Residue replacements in a minibinder designed against a Bacteroidales thioesterase family protein

The target was a thioesterase family protein from a Bacteroidales bacterium.

Target sequence: MKPSLTIDLHLEKKIKSEAKHSAMSYGSGLVDVFSTPAMVAHMEQTCNELLLEHMEETETSVGIEICVKHVKATPIGDYITCKAKITEIVKNKITFSVESYDSKGKIGEGIHKRAIINKELFLQGLKN

Starting minibinder sequence: SDAANERVIIRAEGDFTPDDMAAAFKPLGKAIELLAEDDGKPLELTFRTPNGVTVRFRIERLRS

All structures and binding effects described here were computed, and only experiments could confirm them.

Round 1 introduced P18D and K26D into the starting binder, the initial reference, and the pair was predicted to be tolerated. Both sites lay in the binder's first helix. P18 had rested against target E44 and N48; aspartate formed a hydrogen bond to N48 but brought a like charge near E44, effects that may have offset each other. D26 only grazed target Y26, which the lysine had leaned on. The reference was unchanged.

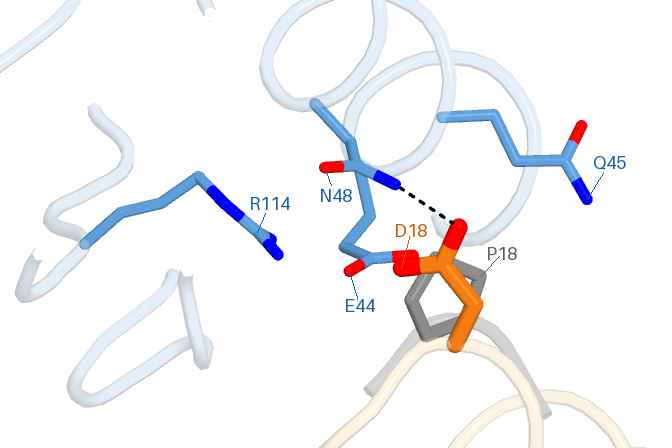
Binder P18D beside target E44, Q45, N48 and R114, with the old side chain gray, the new one orange and target residues blue. Each close-up shows one of several predicted models, with close polar atoms joined by dashes; some don't hold up in repeat predictions, and the text doesn't count them.

In round 2, V8E with E13A was predicted to destabilize the complex severely. In the binder's first strand, V8 had lain against target T36 and made a backbone hydrogen bond with target H70, while E13 sat near the like-charged target E65. The variant could not be placed reliably. Since alanine should have relieved that repulsion, the likelier cause was exchanging a strand-favoring, nonpolar valine for a charged residue. Neither replacement was kept.

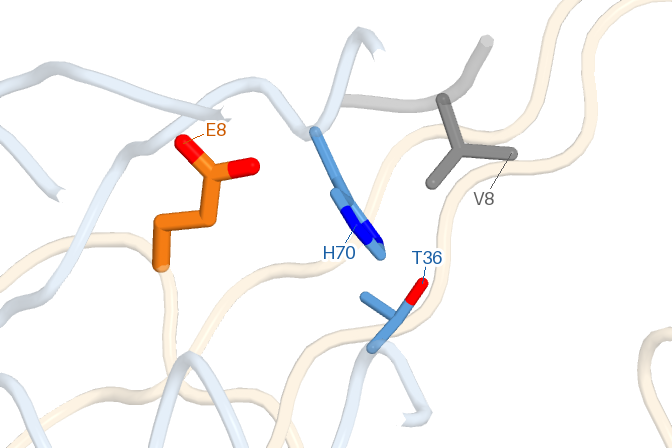
Binder V8E, overlaid on the earlier design's pose, with target T36 and H70.

The calculation disfavored R7T and T17W in round 3. Both were loop positions with only marginal contacts, R7 near target H70 and V71, and T17 near target E44, V62 and F122. No dependable binding mode emerged. Tryptophan may have been too bulky for its site, but the old contacts did not explain the loss, and the pair was dropped.

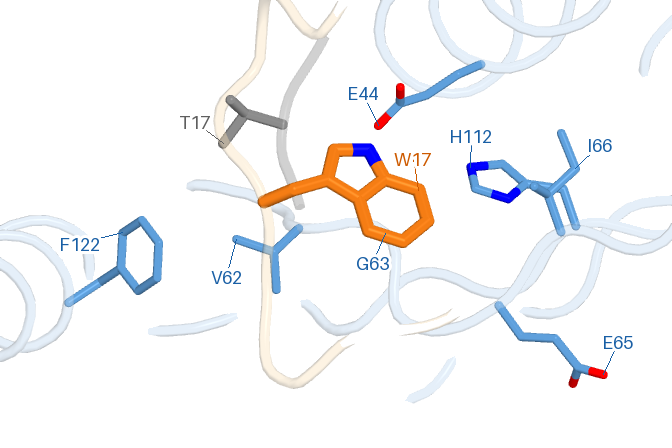
Binder T17W, superimposed on the earlier design's pose, among target E44, V62, H112 and F122.

Round 4 combined I9T with M21P and was predicted to be damaging. I9, in the first strand, had contacted target C67 and K69, whereas M21, in the first helix, just reached target V40 and E44. The variant's placement was uncertain. Proline lacks the amide hydrogen that helical hydrogen bonding uses, so distortion of the binder's helix was a plausible cause. The reference stood.

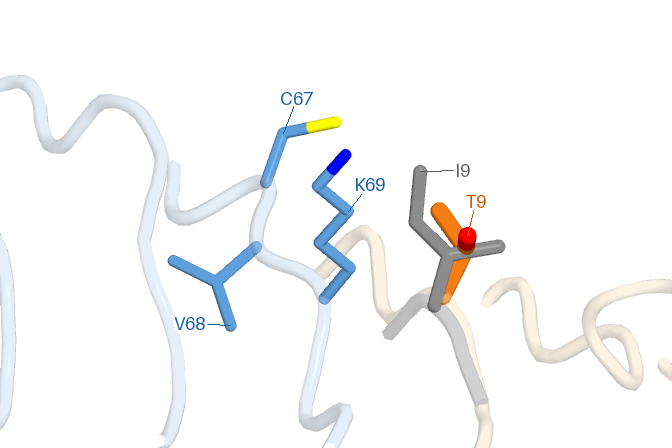
Binder I9T with target C67, V68 and K69.

A12D and K26Q, in round 5, were strongly disfavored by the calculation. Binder A12 had joined the first strand to target I66 through a backbone hydrogen bond, and binder K26 had met target Y26. The variant had no well-defined bound position and was discarded. Because aspartate at binder position 26 had been tolerated in round 1, suspicion fell on A12D, which put a charged, poor strand former in the paired segment.

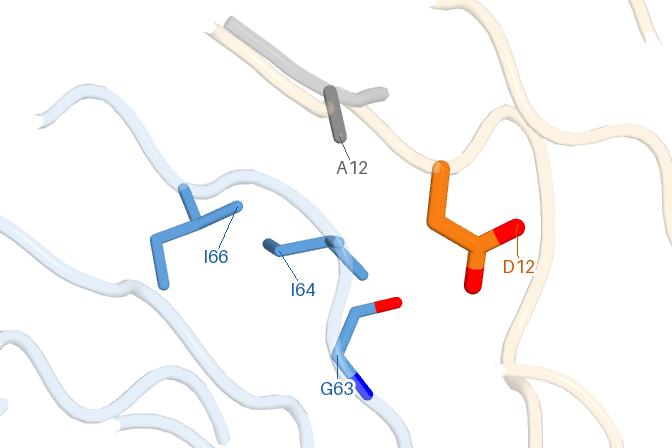
Binder A12D, overlaid on the earlier design's pose, near target G63, I64 and I66.

Round 6 paired A12M with I32F, a combination predicted to destabilize the complex. Both replacements enlarged a nonpolar side chain, one at the backbone link to target I66 and the other where helical I32 had fitted against target T36 and P37. With no trustworthy pose to inspect, crowding at either site remained only a possible explanation. Neither was retained.

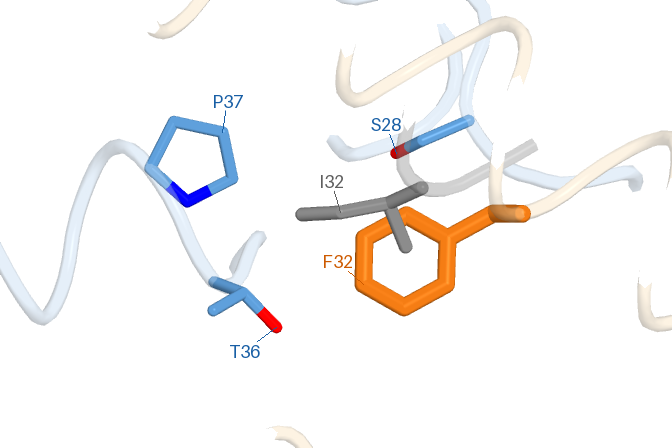
Binder I32F with target S28, T36 and P37.

In round 7, the helix replacements L28M and E33D were predicted to be tolerated. Methionine, similarly nonpolar, preserved the leucine's contact with target P37. The shorter D33 lost the hydrogen bond that E33 had made to target S28, and binder I32 slipped off target P37. These interactions apparently contributed little, and the reference stayed the same.

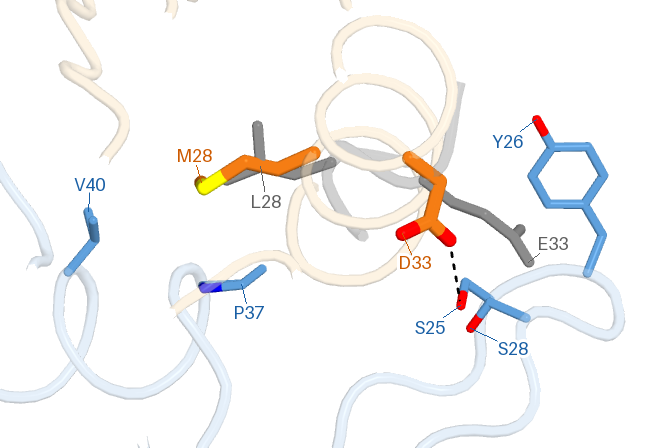
Binder E33D and L28M with target S25, Y26, S28, P37 and V40.

Round 8 brought I32L and V53T, which together were predicted to stabilize the complex. L32 sat against target T36 and P37 just as isoleucine had. V53, in the third strand, had brushed target L126, and threonine made no persistent target contact. The contacts therefore did not account for the gain, although leucine's greater helix propensity may have helped. This variant became the reference.

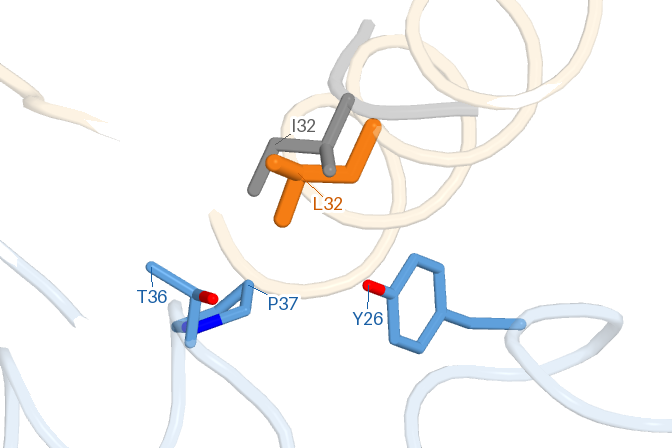
Binder I32L with target Y26, T36 and P37.

P18E with L28Y, in round 9, was predicted to be highly damaging. E18 stayed against target E44 but lost target N48, while Y28 contacted target P37 and added a hydrogen bond to target T36. The binder shifted, with its I9 leaving target C67 and its L32 leaving target P37. An acid at position 18 had been tolerated earlier, so glutamate's extra length or tyrosine's bulk seemed likelier causes than charge alone. The new hydrogen bond evidently did not compensate, and both were rejected.

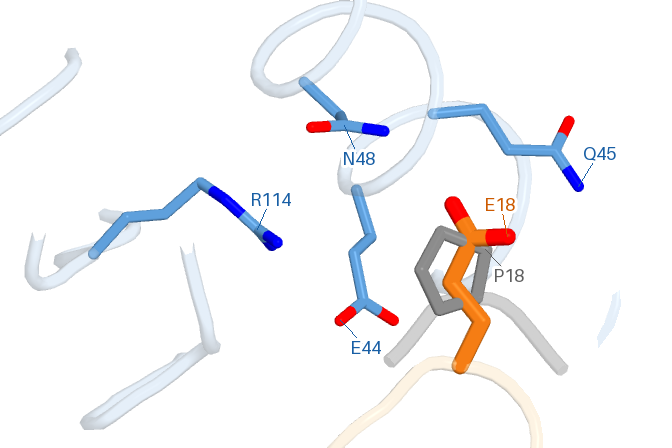
Binder P18E with target E44, Q45, N48 and R114.

Round 10 shortened side chains through I9A and L32V, with little predicted effect on stability. A9 gave up the isoleucine's packing with target C67 and K69, and V32 kept target T36 but no longer reached P37. Meanwhile, binder I10 gained contact with target T36, and binder E33 with target Y26, perhaps making up the difference. The tolerance of alanine also pointed to M21P as the problem in round 4. The reference was retained.

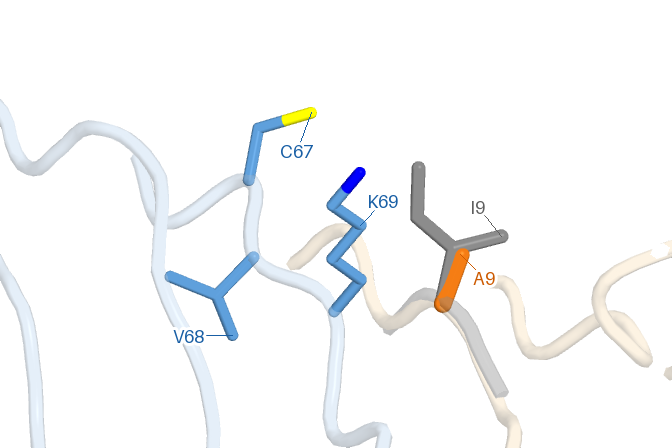
Binder I9A with target C67, V68 and K69.

For round 11, M21K and L28M were predicted to destabilize the complex markedly, and no credible pose was obtained. L28M had preserved contact with target P37 in round 7, making M21K the likelier culprit. Methionine's contacts with target V40 and E44 had been slight, so it may have mattered more for the binder's own nonpolar packing, which a charged lysine would disturb. The pair was set aside.

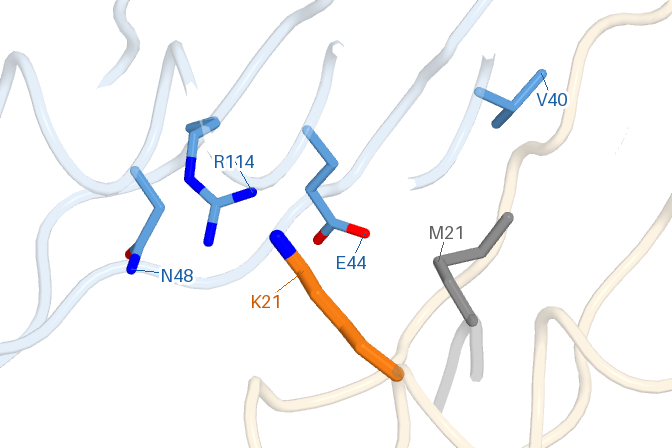
Binder M21K, superimposed on the earlier design's pose, with target V40, E44, N48 and R114.

The calculation heavily disfavored the loop replacements E6P and F16T in round 12. F16 had nestled among target E44, G63, I64, E65 and H112. Threonine kept the backbone hydrogen bond to G63 and added a hydrogen bond to E44, but lost the ring's broad packing. P6 traded the glutamate's hydrogen bonds to target Y26 and T36 for contact with target H70, K72 and A73. Loss of the aromatic ring probably dominated, though it was not tested alone. Neither change was carried forward.

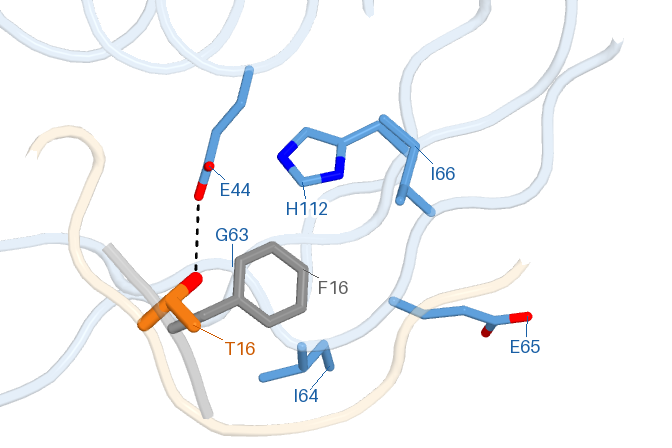
Binder F16T with target E44, G63, I64, E65, I66 and H112.

Round 13 made two further loop replacements, G14N and L62I, and the predicted destabilization was large. I62 met target K69 as leucine had, but N14 lost the backbone hydrogen bond between glycine and target I64. Glycine may have allowed a backbone geometry at the end of the strand that asparagine could not readily match. Although binder D15 gained contact with target V62, the reference did not change.

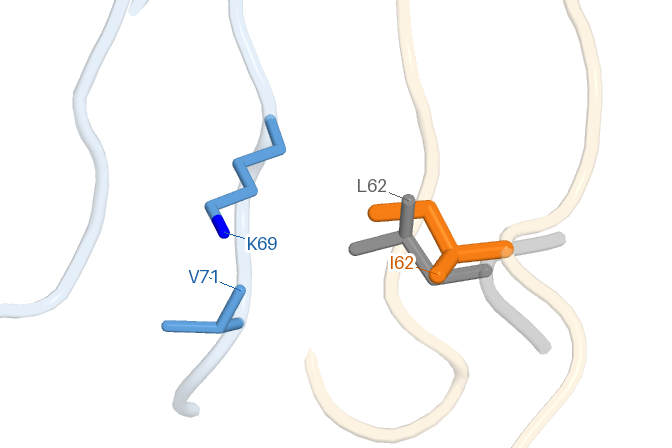
Binder L62I with target K69 and V71.

In round 14, N5H and N51S were predicted to be advantageous. Neither loop asparagine had engaged the target consistently. H5 lay against target M24 and made a hydrogen bond involving the backbone with target T36, while S51 lightly touched target L126. Binder E6 also gained contact with target K72 and A73. Better seating of the N-terminal loop offered a possible explanation, without isolating either replacement. The variant became the reference.

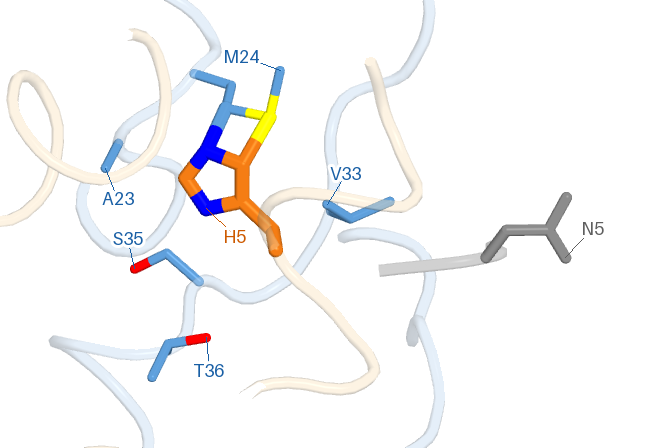
Binder N5H, with the old binder overlaid on the new pose, near target A23, M24, V33, S35 and T36.

Round 15 removed two large side chains with R7G and F25A, and the pair was predicted to be tolerated. Helical F25 had spread across target H21, S22, A23, P37 and A38, whereas alanine scarcely reached P37. G7 lost the arginine's packing with target V71 and its backbone hydrogen bond to target H70. Binder I10 and L32 gained contact with target T36, but the contacts did not fully explain why such losses cost so little. The reference was kept.

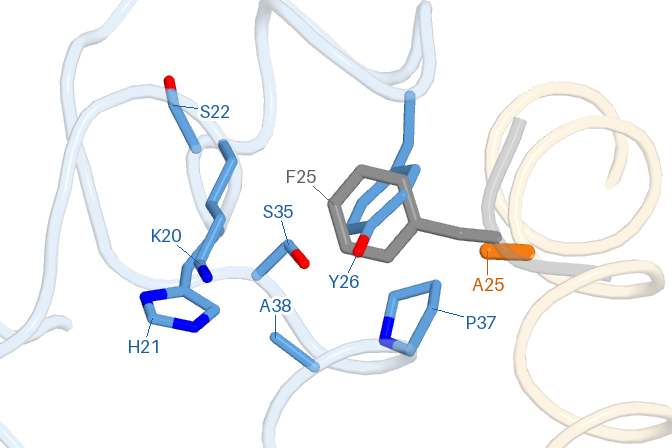
Binder F25A with target H21, S22, Y26, P37 and A38.

D15L and K26R, in round 16, were favored by the calculation. In the loop after the first strand, D15 had only skirted target V62, G63 and I64, whereas leucine settled against V62. Helical K26 no longer had a stable target contact, and arginine merely grazed target A23. Placing a nonpolar side chain beside the valine was the more apparent source of the gain, though the two replacements were not separated. Both were adopted.

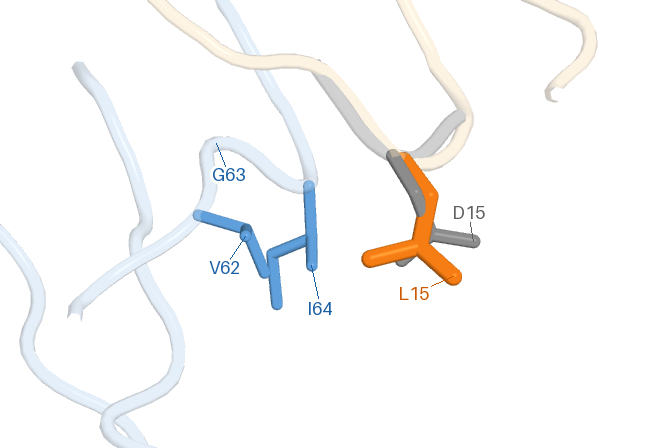
Binder D15L with target V62, G63 and I64.

The round 16 variant, carrying N5H, D15L, K26R, I32L, N51S and V53T, was the best design overall. It was strongly favored over the starting binder by the calculation, and its interface was modelled with confidence, although the H5 contacts seen in round 14 did not persist.

Final minibinder sequence: SDAAHERVIIRAEGLFTPDDMAAAFRPLGKALELLAEDDGKPLELTFRTPSGTTVRFRIERLRS

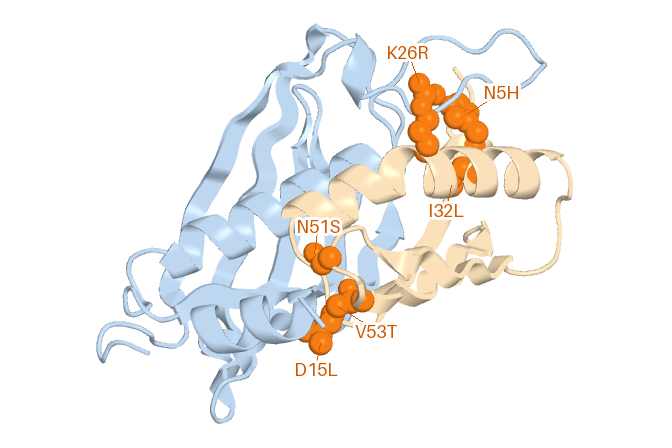
The final complex, with the target pale blue, the binder pale orange and side chains differing from the start shown as orange spheres.

Overall, the predictions favored a binder that paired its backbone with the target strand, through binder V8, I10, A12, G14 and F16 opposite target H70, V68, I66, I64 and G63. The preferred designs kept a nonpolar residue at position 8, a small one at 12, glycine at 14 and an aromatic ring at 16, with leucine at 15 covering target V62. On the helix, they kept methionine at 21 and medium-sized aliphatic residues at 28 and 32, facing target P37. Binder positions 9, 25 and 26 were more permissive, despite the extensive contacts of F25.

As replacements were always made in pairs, the features to avoid were inferred: charge at binder positions 8, 12 or 21, proline at 21, aromatic bulk at 17, 28 or 32, and loss of G14 or F16. Variants that gained a hydrogen bond while shifting the pose or giving up the F16 ring were strongly disfavored by the calculation.